The surface this binder covered was a mostly helical patch of 7,8-dihydroneopterin aldolase, with a few loop residues and a little strand alongside. The binder was a helical minibinder of 80 residues. All structures and binding outcomes here were computed, so experiments might tell a different story.

Target sequence: MEQIFITGLKIDTLIGVYDWERTRRTELEVDLTLEADLSKAMTSDDVADTIDYAAVAGHVQAIAAQSSFELLEALGKAILDAVLTAFPVKGATLRIIKPGILPDAKQVGIQMSRARY

Starting binder: DEDENLSPEEERELLRRTFVRFVLIDLARDQGVDPDDPEGTARILANPKNRRYILVIAGFAVEPEVERRRARRAARAAAQ

Folding the sequences together gives this model.
């Protein structure tokens, strides 16, 4: 079982519970790791046998842009559900990162994983 | 998964219906509902937030699957 990773992907979304958060988009950073069986691609050297990670990145950005969740946990679940539904991966791990939100920390975030049922 | 001579619009509609079913099953499992229980799945579908969620997630899955099928057909044609 192989992994494809995308790190530092910028997403733009409505997120948070406060009135000022509901009226403007927030830029967040995501890291995504995809679990996939790439054994065929490793032998065939055929792009049709691998995961289109550029398409994955675009879809993550698209679902986030259309989302208006209050909680990072709900946004993360929606992103993972969308990726696992749309792409032939066995599982995914997602980090959603808010840079610079605490003065004494570099970043704050949540990490979530889901596997295909 | 019916007639392989479907138009592009018919293929997309079939895929959308397929993905709606997959997302419903997954959502049922997330909520501790047996996906084979029609009363339980009806309760899930009665909630408009669940219906909207299912339609959004399923909708995003359609074009990636169309593109994968197109790429597979092109690869098979090139190999012949």
């Amino acid at each position: 079982m192989e992994q494809i990773f995308i790190t530092g992907l910028k997403i733009d979304t409505l997120i948070g519970v406060y009135d000022w958060e509901r009226t403007r988009r927030t830029e967040l950073e995501v890291d995504l790791t995809l679990e996939a069986d790439l054994s065929k691609a490793m032998t065939s050297d055929d792009v049709a046998d691998t995961i289109d990670y550029a398409a994955v990145a675009g879809h993550v950005q698209a679902i986030a842009a259309q989302s208006s969740f209050e909680l990072l946990e709900a946004l993360g679940k929606a992103i993972l559900d969308a990726v696992l539904t749309a792409f032939p991966v066995k599982g995914a791990t997602l980090r959603i990162i808010k840079p610079g939100i605490l003065p004494d920390a570099k970043q704050v975030g949540i990490q979530m994983s889901r596997a295909r049922y | 998964d019916e007639d392989e001579n479907l138009s592009p619009e018919e293929e997309r509609e079939l895929l959308r219906r397929t993905f709606v079913r997959f997302v419903l099953i997954d959502l049922a499992r997330d909520q501790g509902v047996d996906p084979d229980d029609p009363e339980g799945t009806a309760r899930i579908l009665a909630n408009p937030k669940n219906r909207r969620y299912i339609l959004v997630i399923a909708g995003f899955a359609v074009e990636p699957e169309v593109e994968r099928r197109r790429a597979r057909r092109a690869a098979r044609a090139a190999a012949q």

At the start, binder helix 3 laid Y53, I57, F60, A61 and P64 across the target's helices, while binder helix 1 contributed F19, D26, R29 and D30. Each variant was built on the best design up to that point, which I'll call the template. Edits always refer to binder positions.

The predicted outcome of V56L for engagement of the target was a large improvement. Valine at this helix 3 position had only grazed the target's I63, whereas leucine rested firmly against it, probably because its extra carbon gave it the reach. Binder Y53 also gained contact with target F69 and a hydrogen bond to the backbone of target A78. This variant became the template.

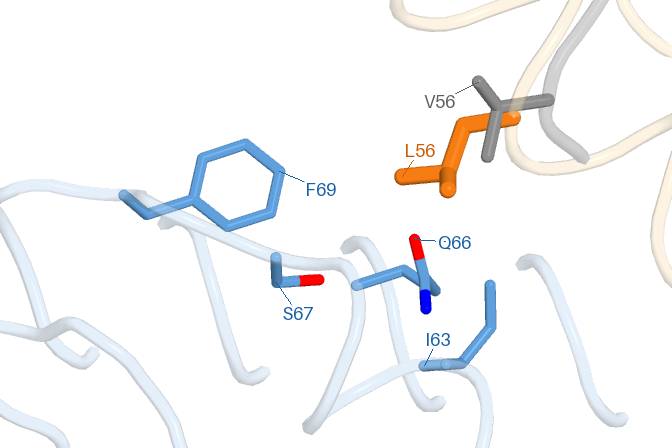
V56L beside target I63, Q66, S67 and F69, with the old side chain in gray, the new one in orange and target residues in blue. Each close-up shows one of several predicted models, with close polar atoms joined by dashes; the discussion ignores those that don't recur across predictions.

Under F22R + P64L, modelled affinity went up. In helix 1, F22 had made no steady contact, and arginine only brushed target T85. In helix 3, the proline had lain against target A86 and F87, while leucine met H59 and F87. Leucine offers more nonpolar surface and suits a helix better than proline, but neither edit was tested alone, so the credit could not be divided. Both were carried forward.

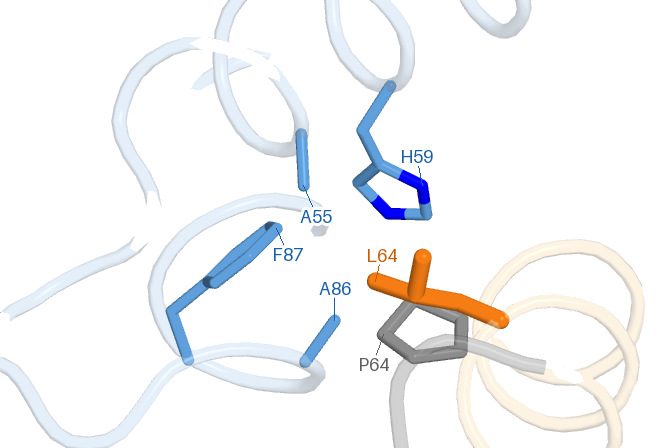
P64L with target A55, H59, A86 and F87.

The computed binding outcome for F19L + Y53D, compared with the template, was a heavy loss. Binder F19 had leaned on target T85, and binder Y53 had set its ring against target F69 and A78 while hydrogen bonding to K77, A78 and D81. The variant could not be placed reliably, so its contacts were unknown. Swapping the ring for a negative charge near target D81 was a plausible cause, though F19L may have contributed.

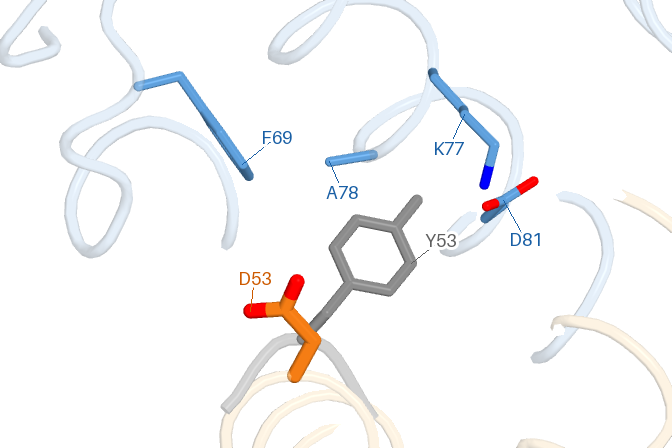
Y53D laid onto the earlier design's pose, with target F69, K77, A78 and D81.

Relative to the template, F19Y gave a roughly equivalent binder in the prediction. Either ring at this helix 1 position rested on target T85, and the added hydroxyl seemed to find nothing useful to do. The template kept F19.

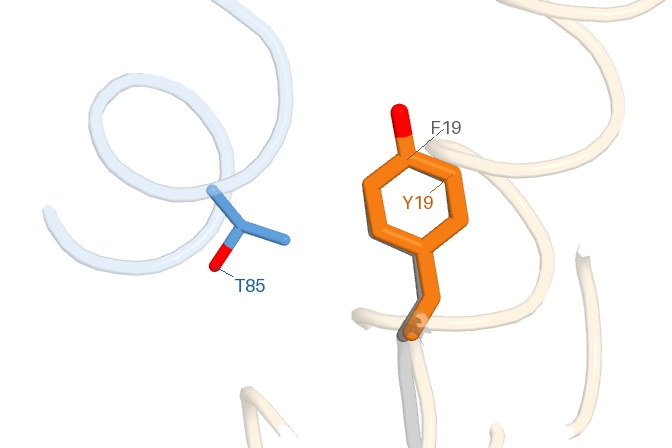
F19Y next to target T85.

According to the prediction, F60A made the binder better at holding the target. The phenylalanine in helix 3 had spread over target A62, I63 and Q66, and alanine retained only I63. The contacts alone did not explain the gain. Perhaps the bulky ring had kept the helix from settling comfortably. The edit joined the template.

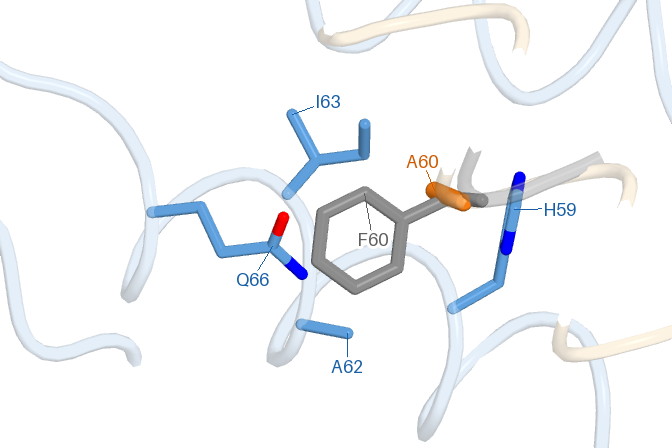
F60A with target H59, A62, I63 and Q66.

Adding D30N was expected to make binding much weaker. This helix 1 aspartate had formed salt bridges with target K77 and R114 and hydrogen bonded to target Y117. Asparagine kept only glancing contact with K77 and R114. Since it is nearly the same size but neutral, the charge was probably what mattered, outweighing any repulsion from nearby target D81.

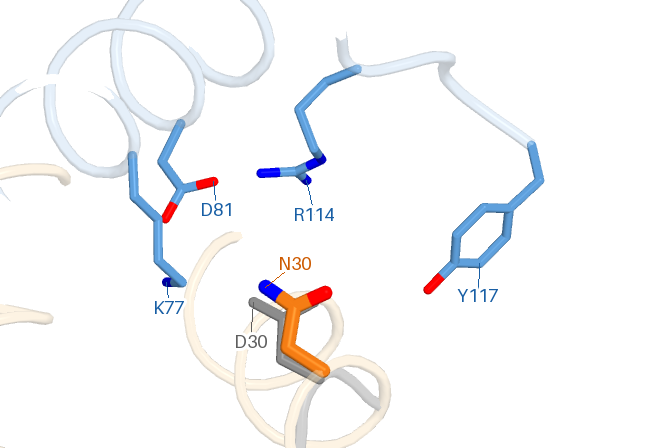
D30N among target K77, D81, R114 and Y117.

For D30N + L56K, the predicted result for target engagement was a large loss. N30 again gave up the salt bridges. Binder L56 had nestled against target I63, Q66 and F69, whereas lysine left I63, lay along S67 and F69, and hydrogen bonded to S67 and the Q66 backbone. Those bonds did not rescue the design, but D30N had been so damaging alone that the lysine's own effect remained unclear.

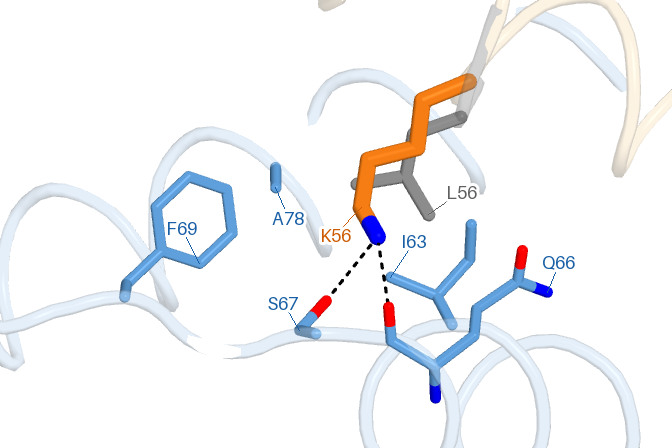
L56K with target I63, Q66, S67, F69 and A78.

With I57Y, computed affinity fell sharply. The isoleucine in helix 3 had fitted against target A78, A82 and T85, and no trustworthy binding arrangement emerged for the tyrosine variant. Such small target side chains let a partner helix come close, so there was probably too little room for a long, rigid ring.

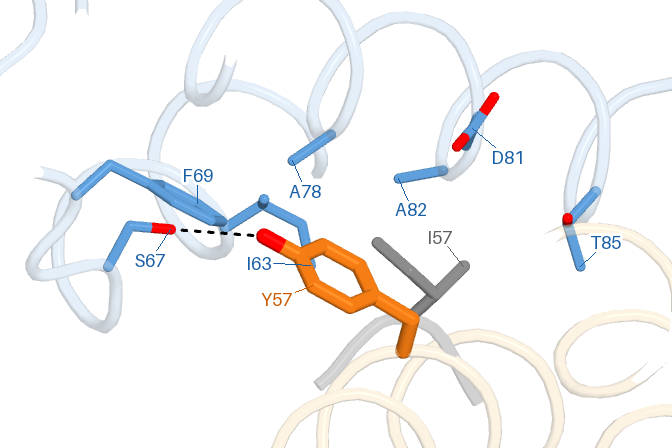
I57Y with nearby target residues, including A78, D81, A82 and T85.

Set against the template, I57T was a major loss in predicted binding. Threonine only skimmed target I63, A78 and A82, in place of isoleucine's close fit against A78, A82 and T85. Both side chains branch at the beta carbon, so branching was apparently not enough without isoleucine's length and nonpolar character.

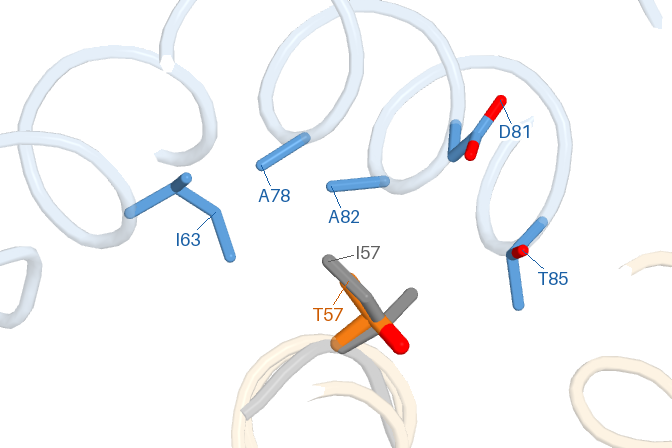
I57T with target I63, A78, D81, A82 and T85.

A61V was modelled as about as good a binder as the template. Alanine in helix 3 had lightly touched target H59, T85 and A86, and valine made fuller contact with T85 and A86. Binder R68 gained a hydrogen bond to the target A86 backbone, but binder I57 lost its contact with target T85. These changes may have cancelled out, and A61 stayed.

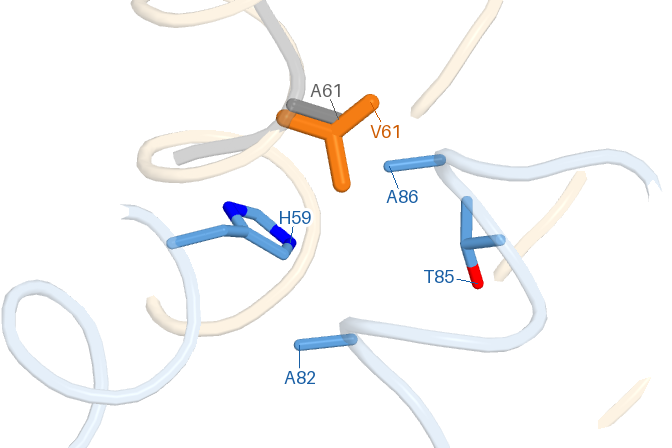
A61V beside target H59, A82, T85 and A86.

The prediction had Y53E making the binder far worse at holding the target. Glutamate formed a salt bridge with target K77, but it sat near the like charge of target D81 and gave up tyrosine's contacts with target F69 and A78. Binder D26 and D30 also lost interactions with target Y117. A new salt bridge seemed a poor trade for a residue that supplied both a ring and hydrogen bonds.

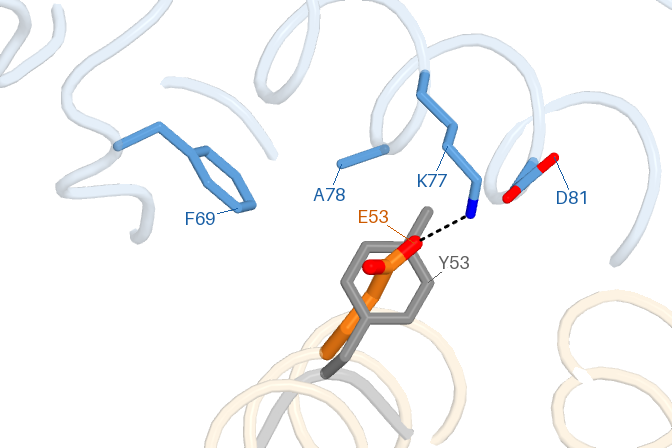
Y53E with target F69, K77, A78 and D81.

Introducing L27H + L56S was expected to weaken binding. In helix 1, histidine hydrogen bonded to target K77, which L27 had scarcely reached. Serine at 56, however, kept only a faint touch on target Q66 and lost I63 and F69, while binder D26 and D30 loosened their hold on target Y117. Losing leucine's nonpolar contact would fit the V56L result, although the histidine could have shared the blame.

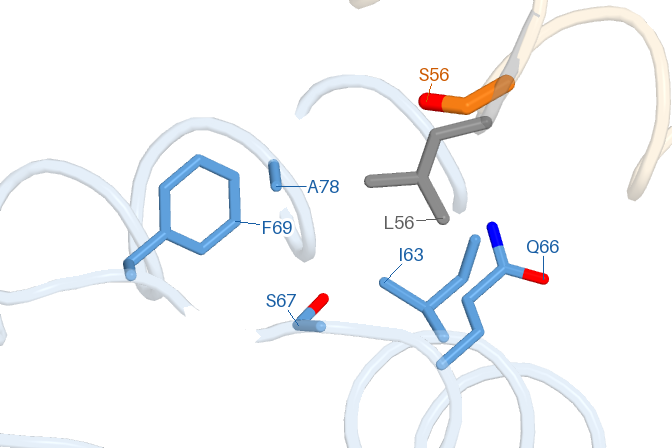
L56S with target I63, Q66, S67, F69 and A78.

The modelled outcome of L64V for engagement of the target was essentially no change. Valine preserved leucine's contacts with target H59 and F87 and added A86, which suggested that either aliphatic side chain could serve here. The template retained leucine.

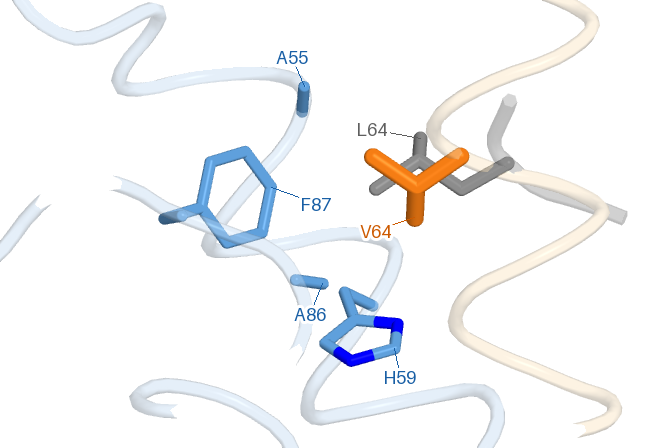
L64V near target A55, H59, A86 and F87.

Under I57S, predicted affinity dropped steeply. Serine made only marginal contact with target I63, A82 and T85, and binder Y53 lost its hydrogen bond to the target A78 backbone. Binder R22 and R68 gained hydrogen bonds to the target backbone, without making up the difference. As with threonine, a small polar residue probably left isoleucine's space underfilled.

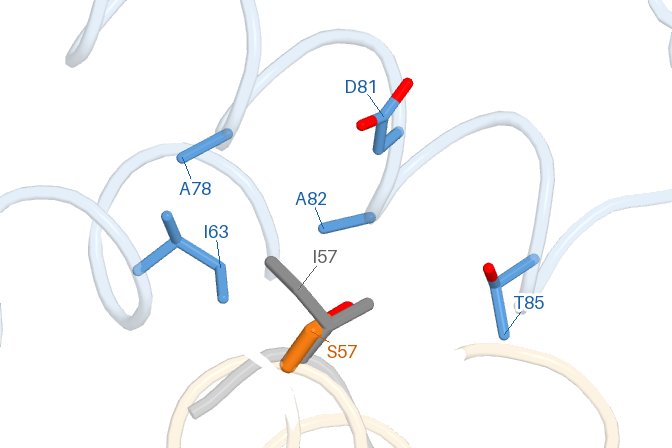
I57S with target I63, A78, D81, A82 and T85.

With the template as the reference, the computed binding outcome for A61I was a large loss. Isoleucine pressed against target T85 and A86, where alanine had sat lightly, and binder I57 lost contact with T85. Valine had done much the same at no clear cost, so these contacts did not account for the difference. The larger isoleucine may simply have exceeded the space between the helices.

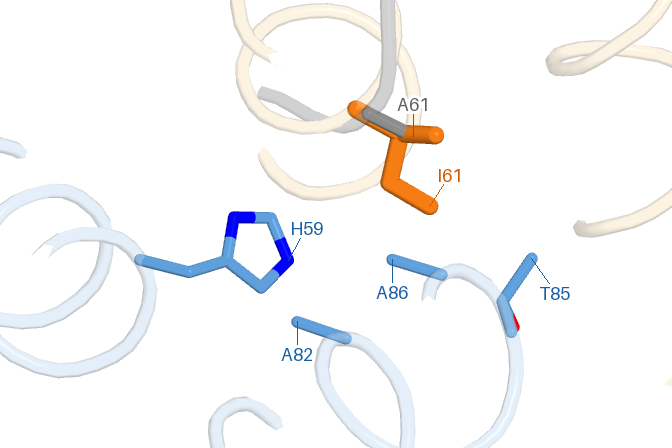
A61I beside target H59, A82, T85 and A86.

Relative to the template, L55A produced an equivalent predicted binder. Neither residue made steady contact with the target, so this helix 3 position presumably pointed away from the interface. The edit was not kept.

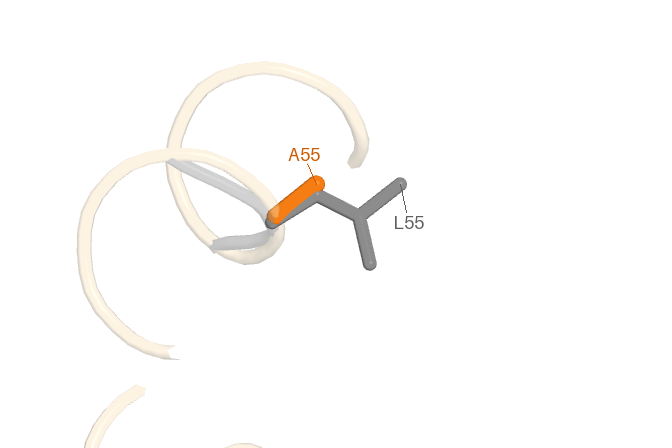
L55A on the binder, with no target residue close enough to be drawn.

By the prediction, V23H left the binder much worse at holding the target. Valine in helix 1 had just grazed target T85, while histidine lay against target D81, as binder Y53 and I57 now did too. The added contacts offered no clear reason for the loss. One possibility was that crowding the target's carboxylate shielded it from water without adequate compensation.

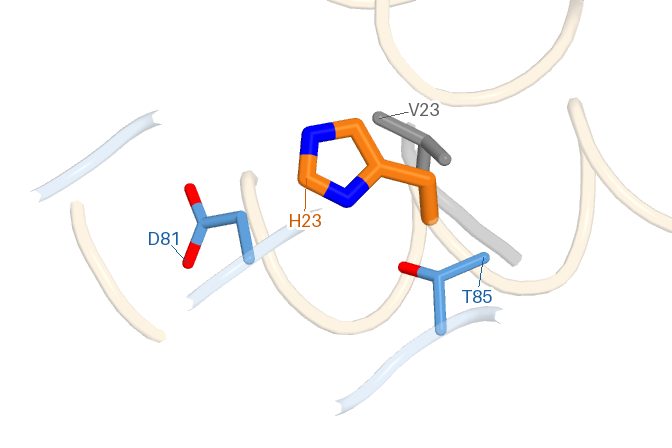
V23H with target D81 and T85.

The best design overall was the template carrying F22R + V56L + F60A + P64L. It was predicted to bind far better than the start, and its interface was modelled with confidence.

Final binder: DEDENLSPEEERELLRRTFVRRVLIDLARDQGVDPDDPEGTARILANPKNRRYILLIAGAAVELEVERRRARRAARAAAQ

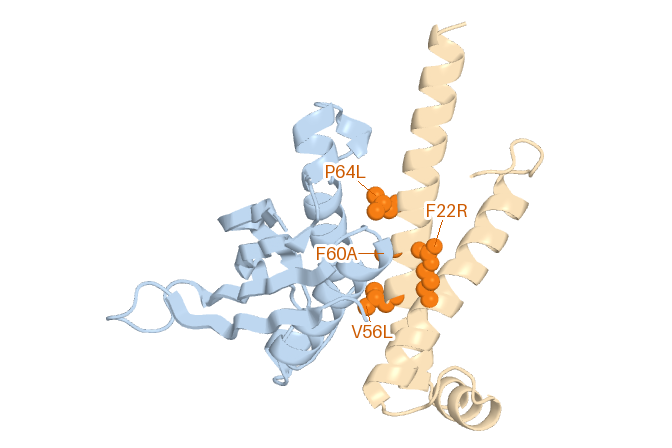
The whole final complex, with the target in pale blue, the binder in pale orange and the side chains that differ from the start as orange spheres.

Taken together, the predictions favored a closely fitted, largely nonpolar face on binder helix 3. That meant leucine at 56 to reach target I63 and F69, isoleucine at 57 against target A78, A82 and T85, and tyrosine at 53 to combine ring contact with hydrogen bonds around target K77 and D81. On helix 1, they favored a negative charge at 30, facing target K77 and R114. Alanine was preferred to phenylalanine at binder position 60, while 61 accepted alanine or valine, 64 leucine or valine, and 19 phenylalanine or tyrosine.

For predicted binding, the things to avoid in the binder were neutralizing D30, putting an acid at 53, shortening L56, replacing I57 with a small polar residue or a bulky ring, enlarging 61 to isoleucine, and placing histidine at 23.